The target is the phage head-tail adapter protein from Dielma fastidiosa.

Target sequence: METTIQLFNEVSLSYDADGNANIADSRTVFAEVCSIGSNEFYKAAVNGLKASKMFRVFFADYHNENMVLFNHEVQAVYRTYYDEKSDKYELYCNEV

Starting nanobody, numbered sequentially along the chain: QVQLVESGGSLVQPGGSLRLSCAASGRPLNLGVVGWFRQAPGKEREFVAAINLVDDETNYADSAKGRFTLSRDNTKNTVYLQMNSLKPDDTAVYYCAARLSGVGGLEEDEFAYWGQGTQVTVSS

All structures and binding effects described here are computed estimates that only experiments could confirm.

## Step 1: L53S and V103S

Q: What do serines at binder positions 53 (CDR2) and 103 (CDR3) do?

A: Predicted affinity is about the same, so the starting design remains the baseline. S103 loses valine's contacts with target R79 and T80 but adds a backbone hydrogen bond to V77, which, with new contacts elsewhere, may compensate. Position 53 only grazes target N47 either way.

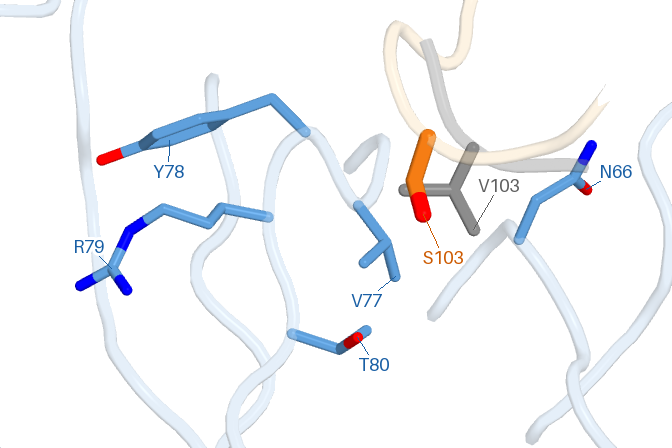
V103S, with the old side chain gray, the new one orange, and target N66 and V77 to T80 blue. In every panel, a dashed line is a polar contact in that particular model; a bond that most other predictions lack is treated as absent in the text.

## Step 2: L31F and V103S

Q: What if V103S comes with L31F in CDR1?

A: This pair is predicted to weaken binding and is dropped. Binder L31 originally rests against target L49, but the variant cannot be placed reliably. Since V103S is tolerated in step 1, the bulkier phenylalanine is the likelier cause.

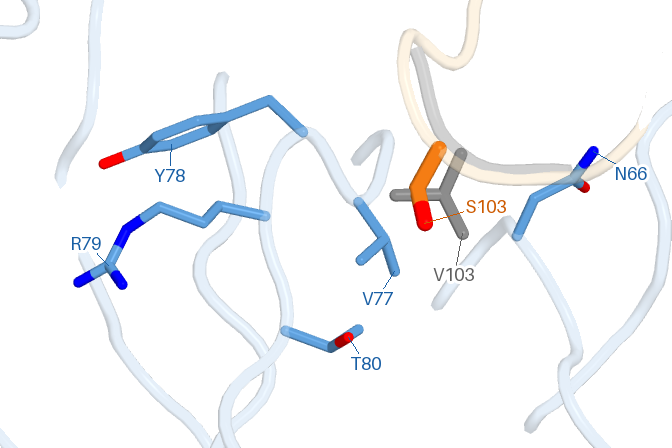
V103S beside target N66 and V77 to T80.

## Step 3: V103I

Q: How does V103I fare alone?

A: It is expected to enhance affinity and joins the baseline. Isoleucine keeps target V77 and Y78 and trades R79 and T80 for N66, while binder R27 gains a hydrogen bond to the target V96 backbone. The extra carbon probably fits this strand surface more snugly.

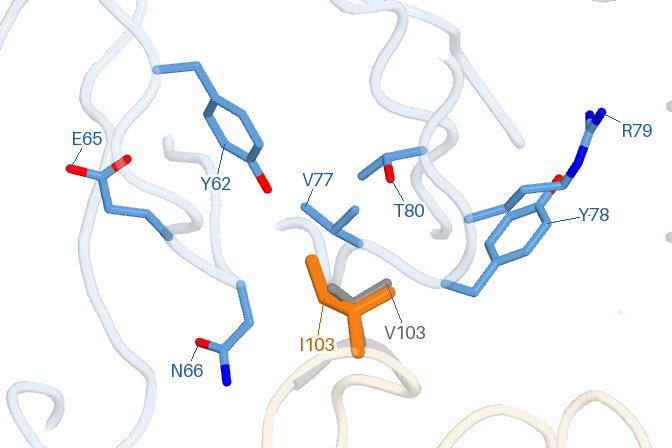
V103I among target residues including N66, V77 and Y78.

## Step 4: G102P and Y113W

Q: What follows from G102P and Y113W, both in CDR3?

A: Predicted binding hardly changes, and neither is kept. Proline, lacking an amide hydrogen, replaces glycine's backbone bond to target V77 with packing against Y78. W113 hydrogen-bonds to target E10 and meets Y15, but contacts lost at binder V54 and S101 may offset this.

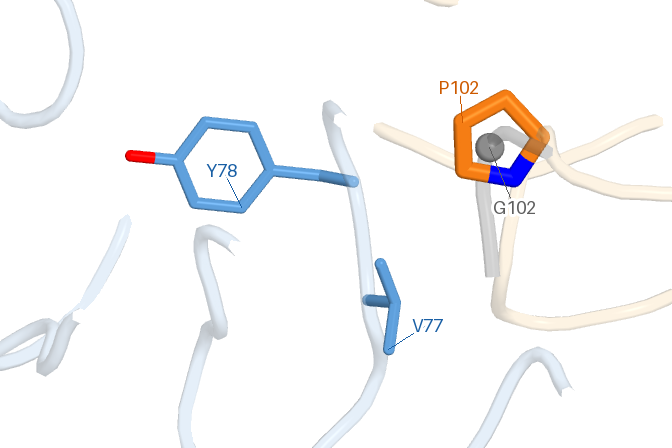
G102P beside target V77 and Y78.

## Step 5: L100Y and E110T

Q: How do the CDR3 substitutions L100Y and E110T affect binding?

A: They are predicted to stabilize the complex, and both carry forward. Y100 retains leucine's contacts with target E10 and V96, while position 110 still only brushes V11. Binder I103 and A112 gain packing against target R79 and V11 respectively, so the loop may sit better, though neither substitution can be credited alone.

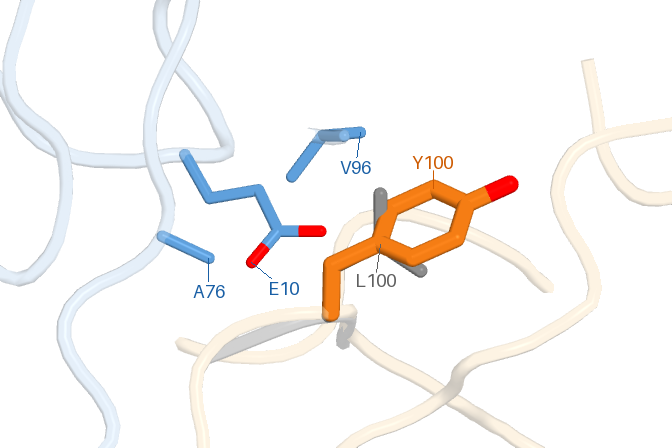
L100Y with target E10, A76 and V96.

## Step 6: L53D and Y113F

Q: What happens with L53D in CDR2 and Y113F in CDR3?

A: Predicted affinity is lower, so the baseline stands. Both positions stay peripheral, near target N47 and E10 respectively, and their own contacts do not explain the result. Elsewhere, binder V54 and A112 lose some packing while R99 and Y100 gain some.

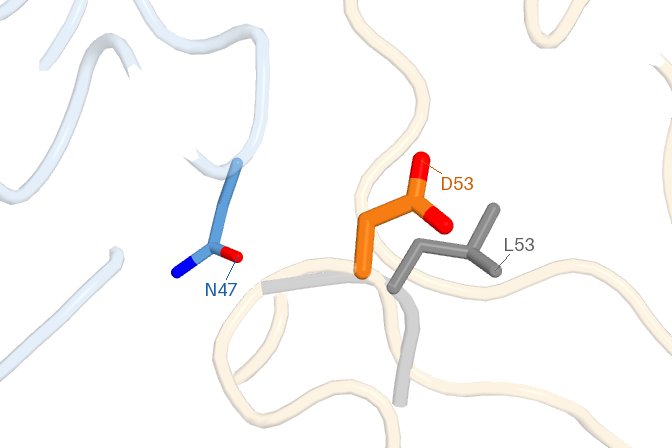
L53D near target N47.

## Step 7: S101Q and I103L

Q: How does CDR3 respond to S101Q with I103L?

A: The pair is predicted to impair binding severely and is discarded. In the baseline, S101 hydrogen-bonds to target E10, N66 and V77, and I103 lies against N66 and V77 to R79. The variant has no reliable modelled position; glutamine may be too long, or leucine's branching may fit poorly.

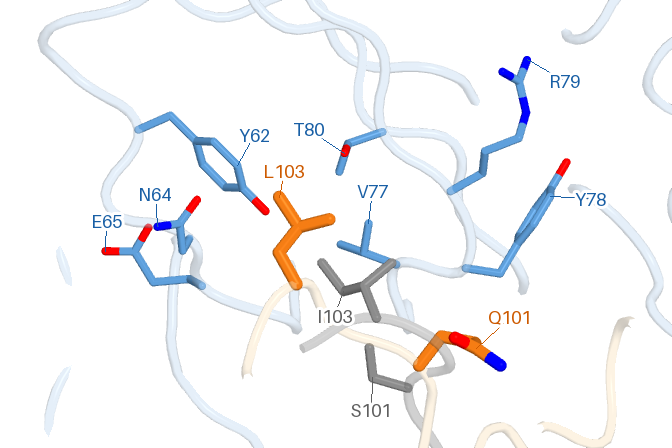
S101Q and I103L laid onto the earlier pose, near target Y62, N64, E65 and V77 to T80.

## Step 8: P28I and N30A

Q: What do P28I and N30A do in CDR1?

A: Expected affinity is essentially unchanged, and neither is adopted. Binder P28's packing against target V96 disappears, as does N30's hydrogen bond to the E95 backbone, suggesting that these contacts are dispensable.

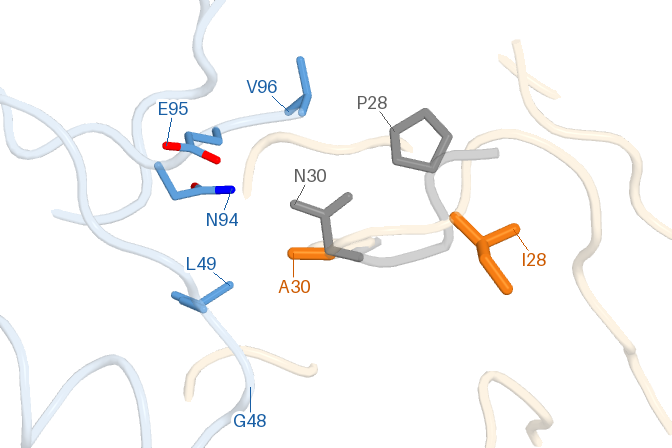
P28I and N30A with target G48, L49 and N94 to V96.

## Step 9: P28G and D56E

Q: What about P28G in CDR1 with D56E in CDR2?

A: They are expected to reduce affinity and are set aside. G28 retains little contact with target V96, and position 56 loses its faint contact with N47. Step 8 tolerates losing the V96 contact, so glycine's flexibility or D56E may be responsible.

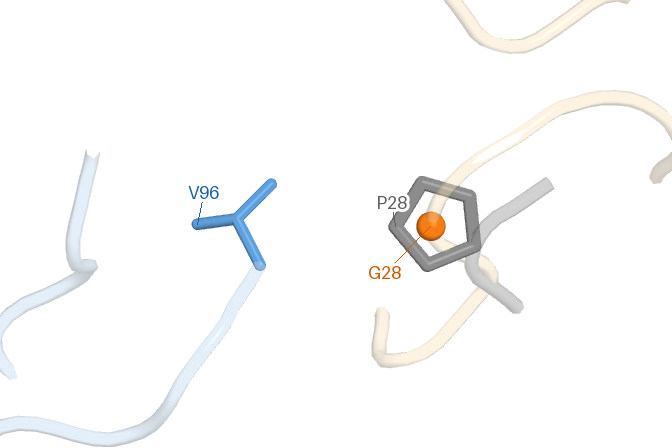
P28G near target V96.

## Step 10: N30M and G102Y

Q: What comes of N30M in CDR1 and G102Y in CDR3?

A: They are predicted to destabilize the complex greatly, and the baseline stays. Y102 touches target L49, A76 to Y78 and N94, but the V77 backbone loses its bonds to binder positions 101 and 102. M30 exchanges a bond to target E95 for packing against V96. Tyrosine may displace the loop despite its broad contact.

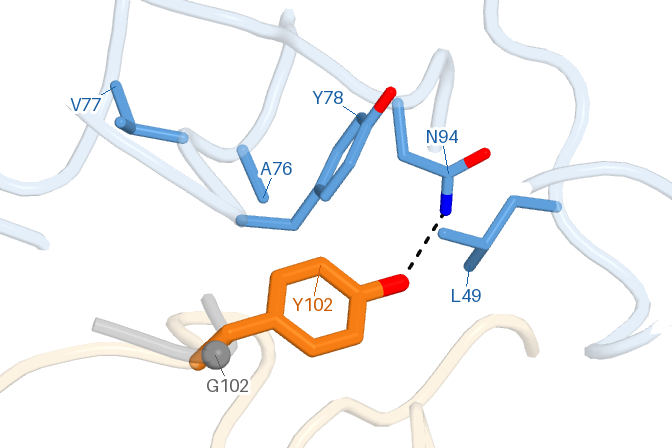
G102Y with target L49, A76, V77, Y78 and N94.

## Step 11: V54Y and D55T

Q: How do V54Y and D55T fare in CDR2?

A: Predicted binding is similar, so neither carries forward. Y54 keeps valine's contacts with target N47, L49 and Y78 and adds A44, while position 55 stays marginal. Binder S101 loses its bonds to target N66 and V77, possibly cancelling any gain.

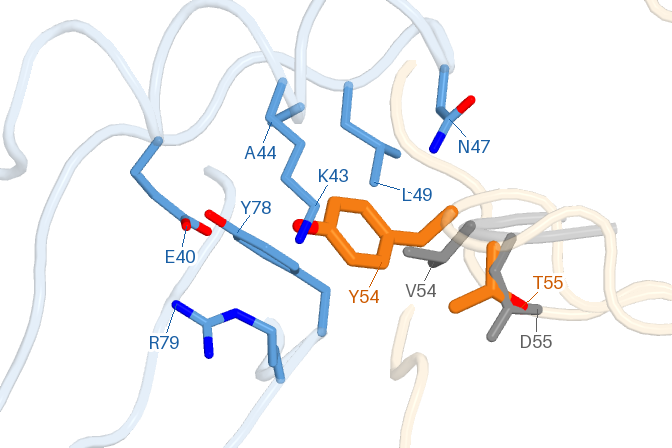
V54Y and D55T near target residues including A44, N47, L49 and Y78.

## Step 12: S101V and I103A

Q: What is the effect of S101V with I103A?

A: The pair is predicted to weaken binding and is rejected. V101 has no hydroxyl and loses serine's hydrogen bonds, while A103 seems too short to reach target N66 and V77 to R79. Either loss could account for the result.

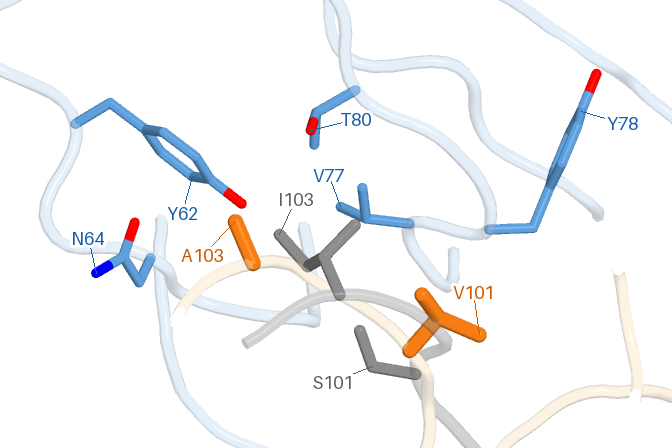
S101V and I103A, with the old binder laid onto the new pose, near target Y62, N64, V77, Y78 and T80.

## Step 13: Y100H and G102P

Q: What happens when Y100H accompanies G102P?

A: Predicted affinity is higher, and both enter the baseline. H100 keeps tyrosine's contacts and adds a hydrogen bond to target E10, as does binder Y113. P102 again swaps the V77 bond for Y78 packing, and binder V54 and S101 lose some contacts. Since the G102P pair in step 4 is neutral, histidine donating to the carboxylate is a plausible but unisolated cause.

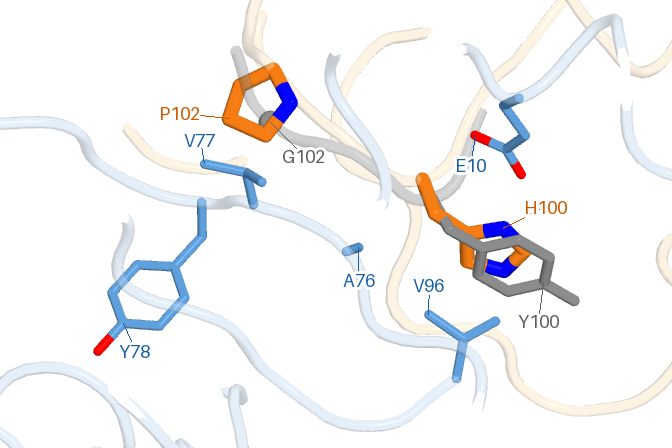
Y100H and G102P with target E10, A76, V77, Y78 and V96.

## Step 14: P102N and A112G

Q: What do P102N and A112G do in CDR3?

A: They are expected to reduce affinity sharply and are dropped. In the baseline, P102 rests on target Y78 and A112 on E10. The variant yields no trustworthy arrangement, so lost packing or a looser loop is only a guess.

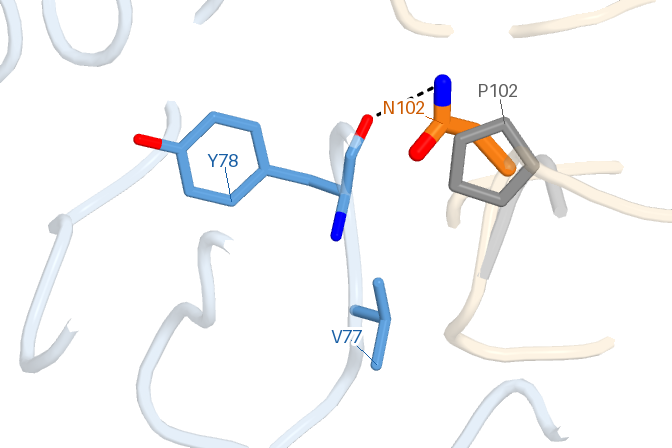
P102N beside target V77 and Y78.

## Step 15: P102A and A112G

Q: What if A112G comes with P102A?

A: Predicted affinity is far lower, and the baseline holds. A102 still meets target Y78, but G112 leaves E10, and binder H100 and Y113 each lose a hydrogen bond to it. Sharing A112G with step 14 makes glycine a suspect, although both steps also remove proline.

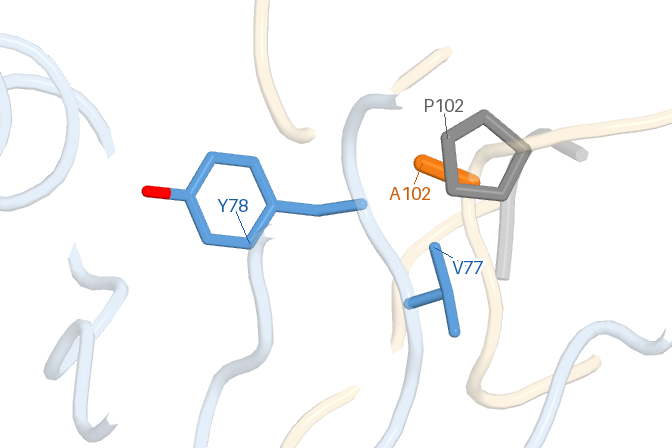
P102A beside target V77 and Y78.

## Step 16: S101A and A112S

Q: How do S101A and A112S fare together?

A: They are predicted to impair binding, and neither is kept. A101 gains a backbone bond to target E10 but lacks the hydroxyl that bonds to N66 and V77. S112 also bonds to E10, while binder H100 and Y113 each lose a bond there, perhaps through competition.

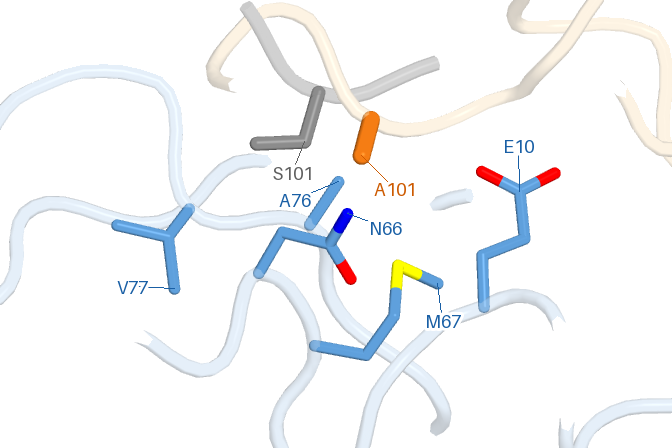
S101A with target E10, N66, M67, A76 and V77.

## Step 17: E107R and Y113L

Q: What results from E107R and Y113L in CDR3?

A: They are predicted to strengthen binding and join the baseline. Position 107 makes no lasting contact before or after, and L113 gives up tyrosine's bond to target E10, so direct contacts do not explain the gain. Binder V54 recovers its backbone bond to target N47, suggesting an indirect effect.

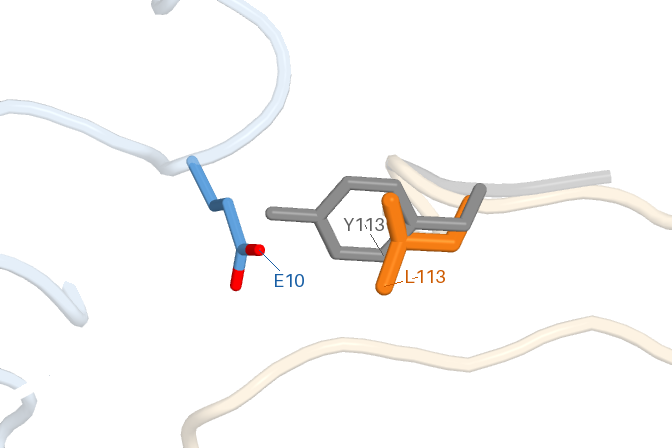
Y113L near target E10.

## Step 18: R27F and A112K

Q: What about R27F in CDR1 with A112K in CDR3?

A: They are predicted to destabilize the complex and are left out. Neither residue at binder position 27 engages the target steadily. K112 bonds to the backbone of target V11 and L13 but loses alanine's packing against E10, which may matter more.

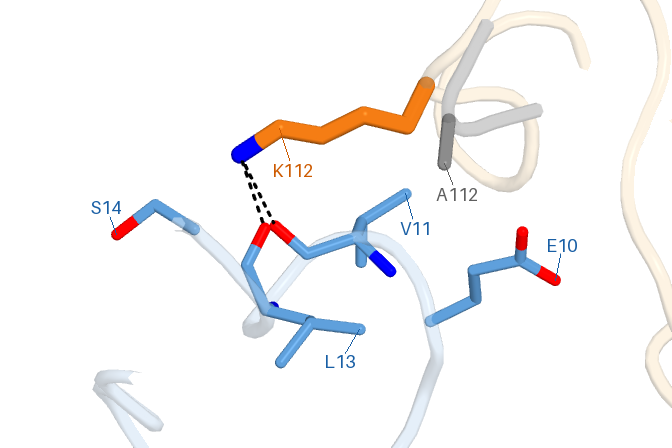
A112K with target E10, V11, L13 and S14.

## What the predictions favor

The best design comes from step 17 and carries L100H, G102P, V103I, E107R, E110T and Y113L. Its predicted affinity is far higher than the starting nanobody's.

Final sequence: QVQLVESGGSLVQPGGSLRLSCAASGRPLNLGVVGWFRQAPGKEREFVAAINLVDDETNYADSAKGRFTLSRDNTKNTVYLQMNSLKPDDTAVYYCAARHSPIGGLREDTFALWGQGTQVTVSS

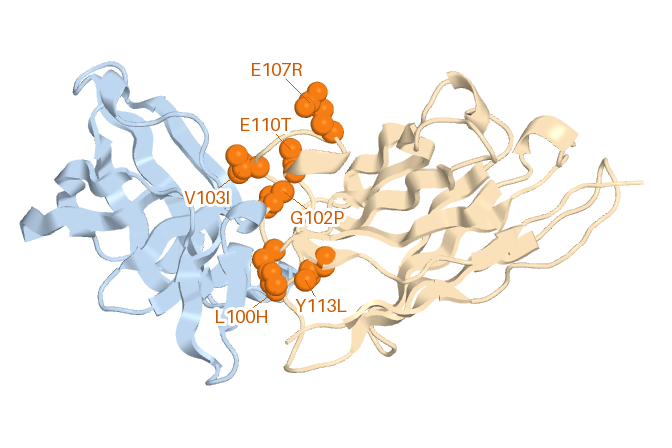
The final complex, with the target pale blue, the binder pale orange and the changed side chains as orange spheres.

CDR3 carries most of the modelled interface. The predictions favor histidine at binder position 100 to bond with target E10, a small hydroxyl at 101 for the V77 backbone, proline at 102 against Y78, isoleucine at 103 against N66 and V77, and alanine at 112 against E10 and V11. A hydrophobic residue at binder position 54 adds support from target L49 and Y78. Only V103I is tested alone, so the other preferences are less certain.

The predictions argue against replacing binder S101, putting tyrosine at 102 or phenylalanine at 31, and removing P102 while introducing glycine at 112. They favor preserving the compact fit of CDR3 over adding contacts that disturb it.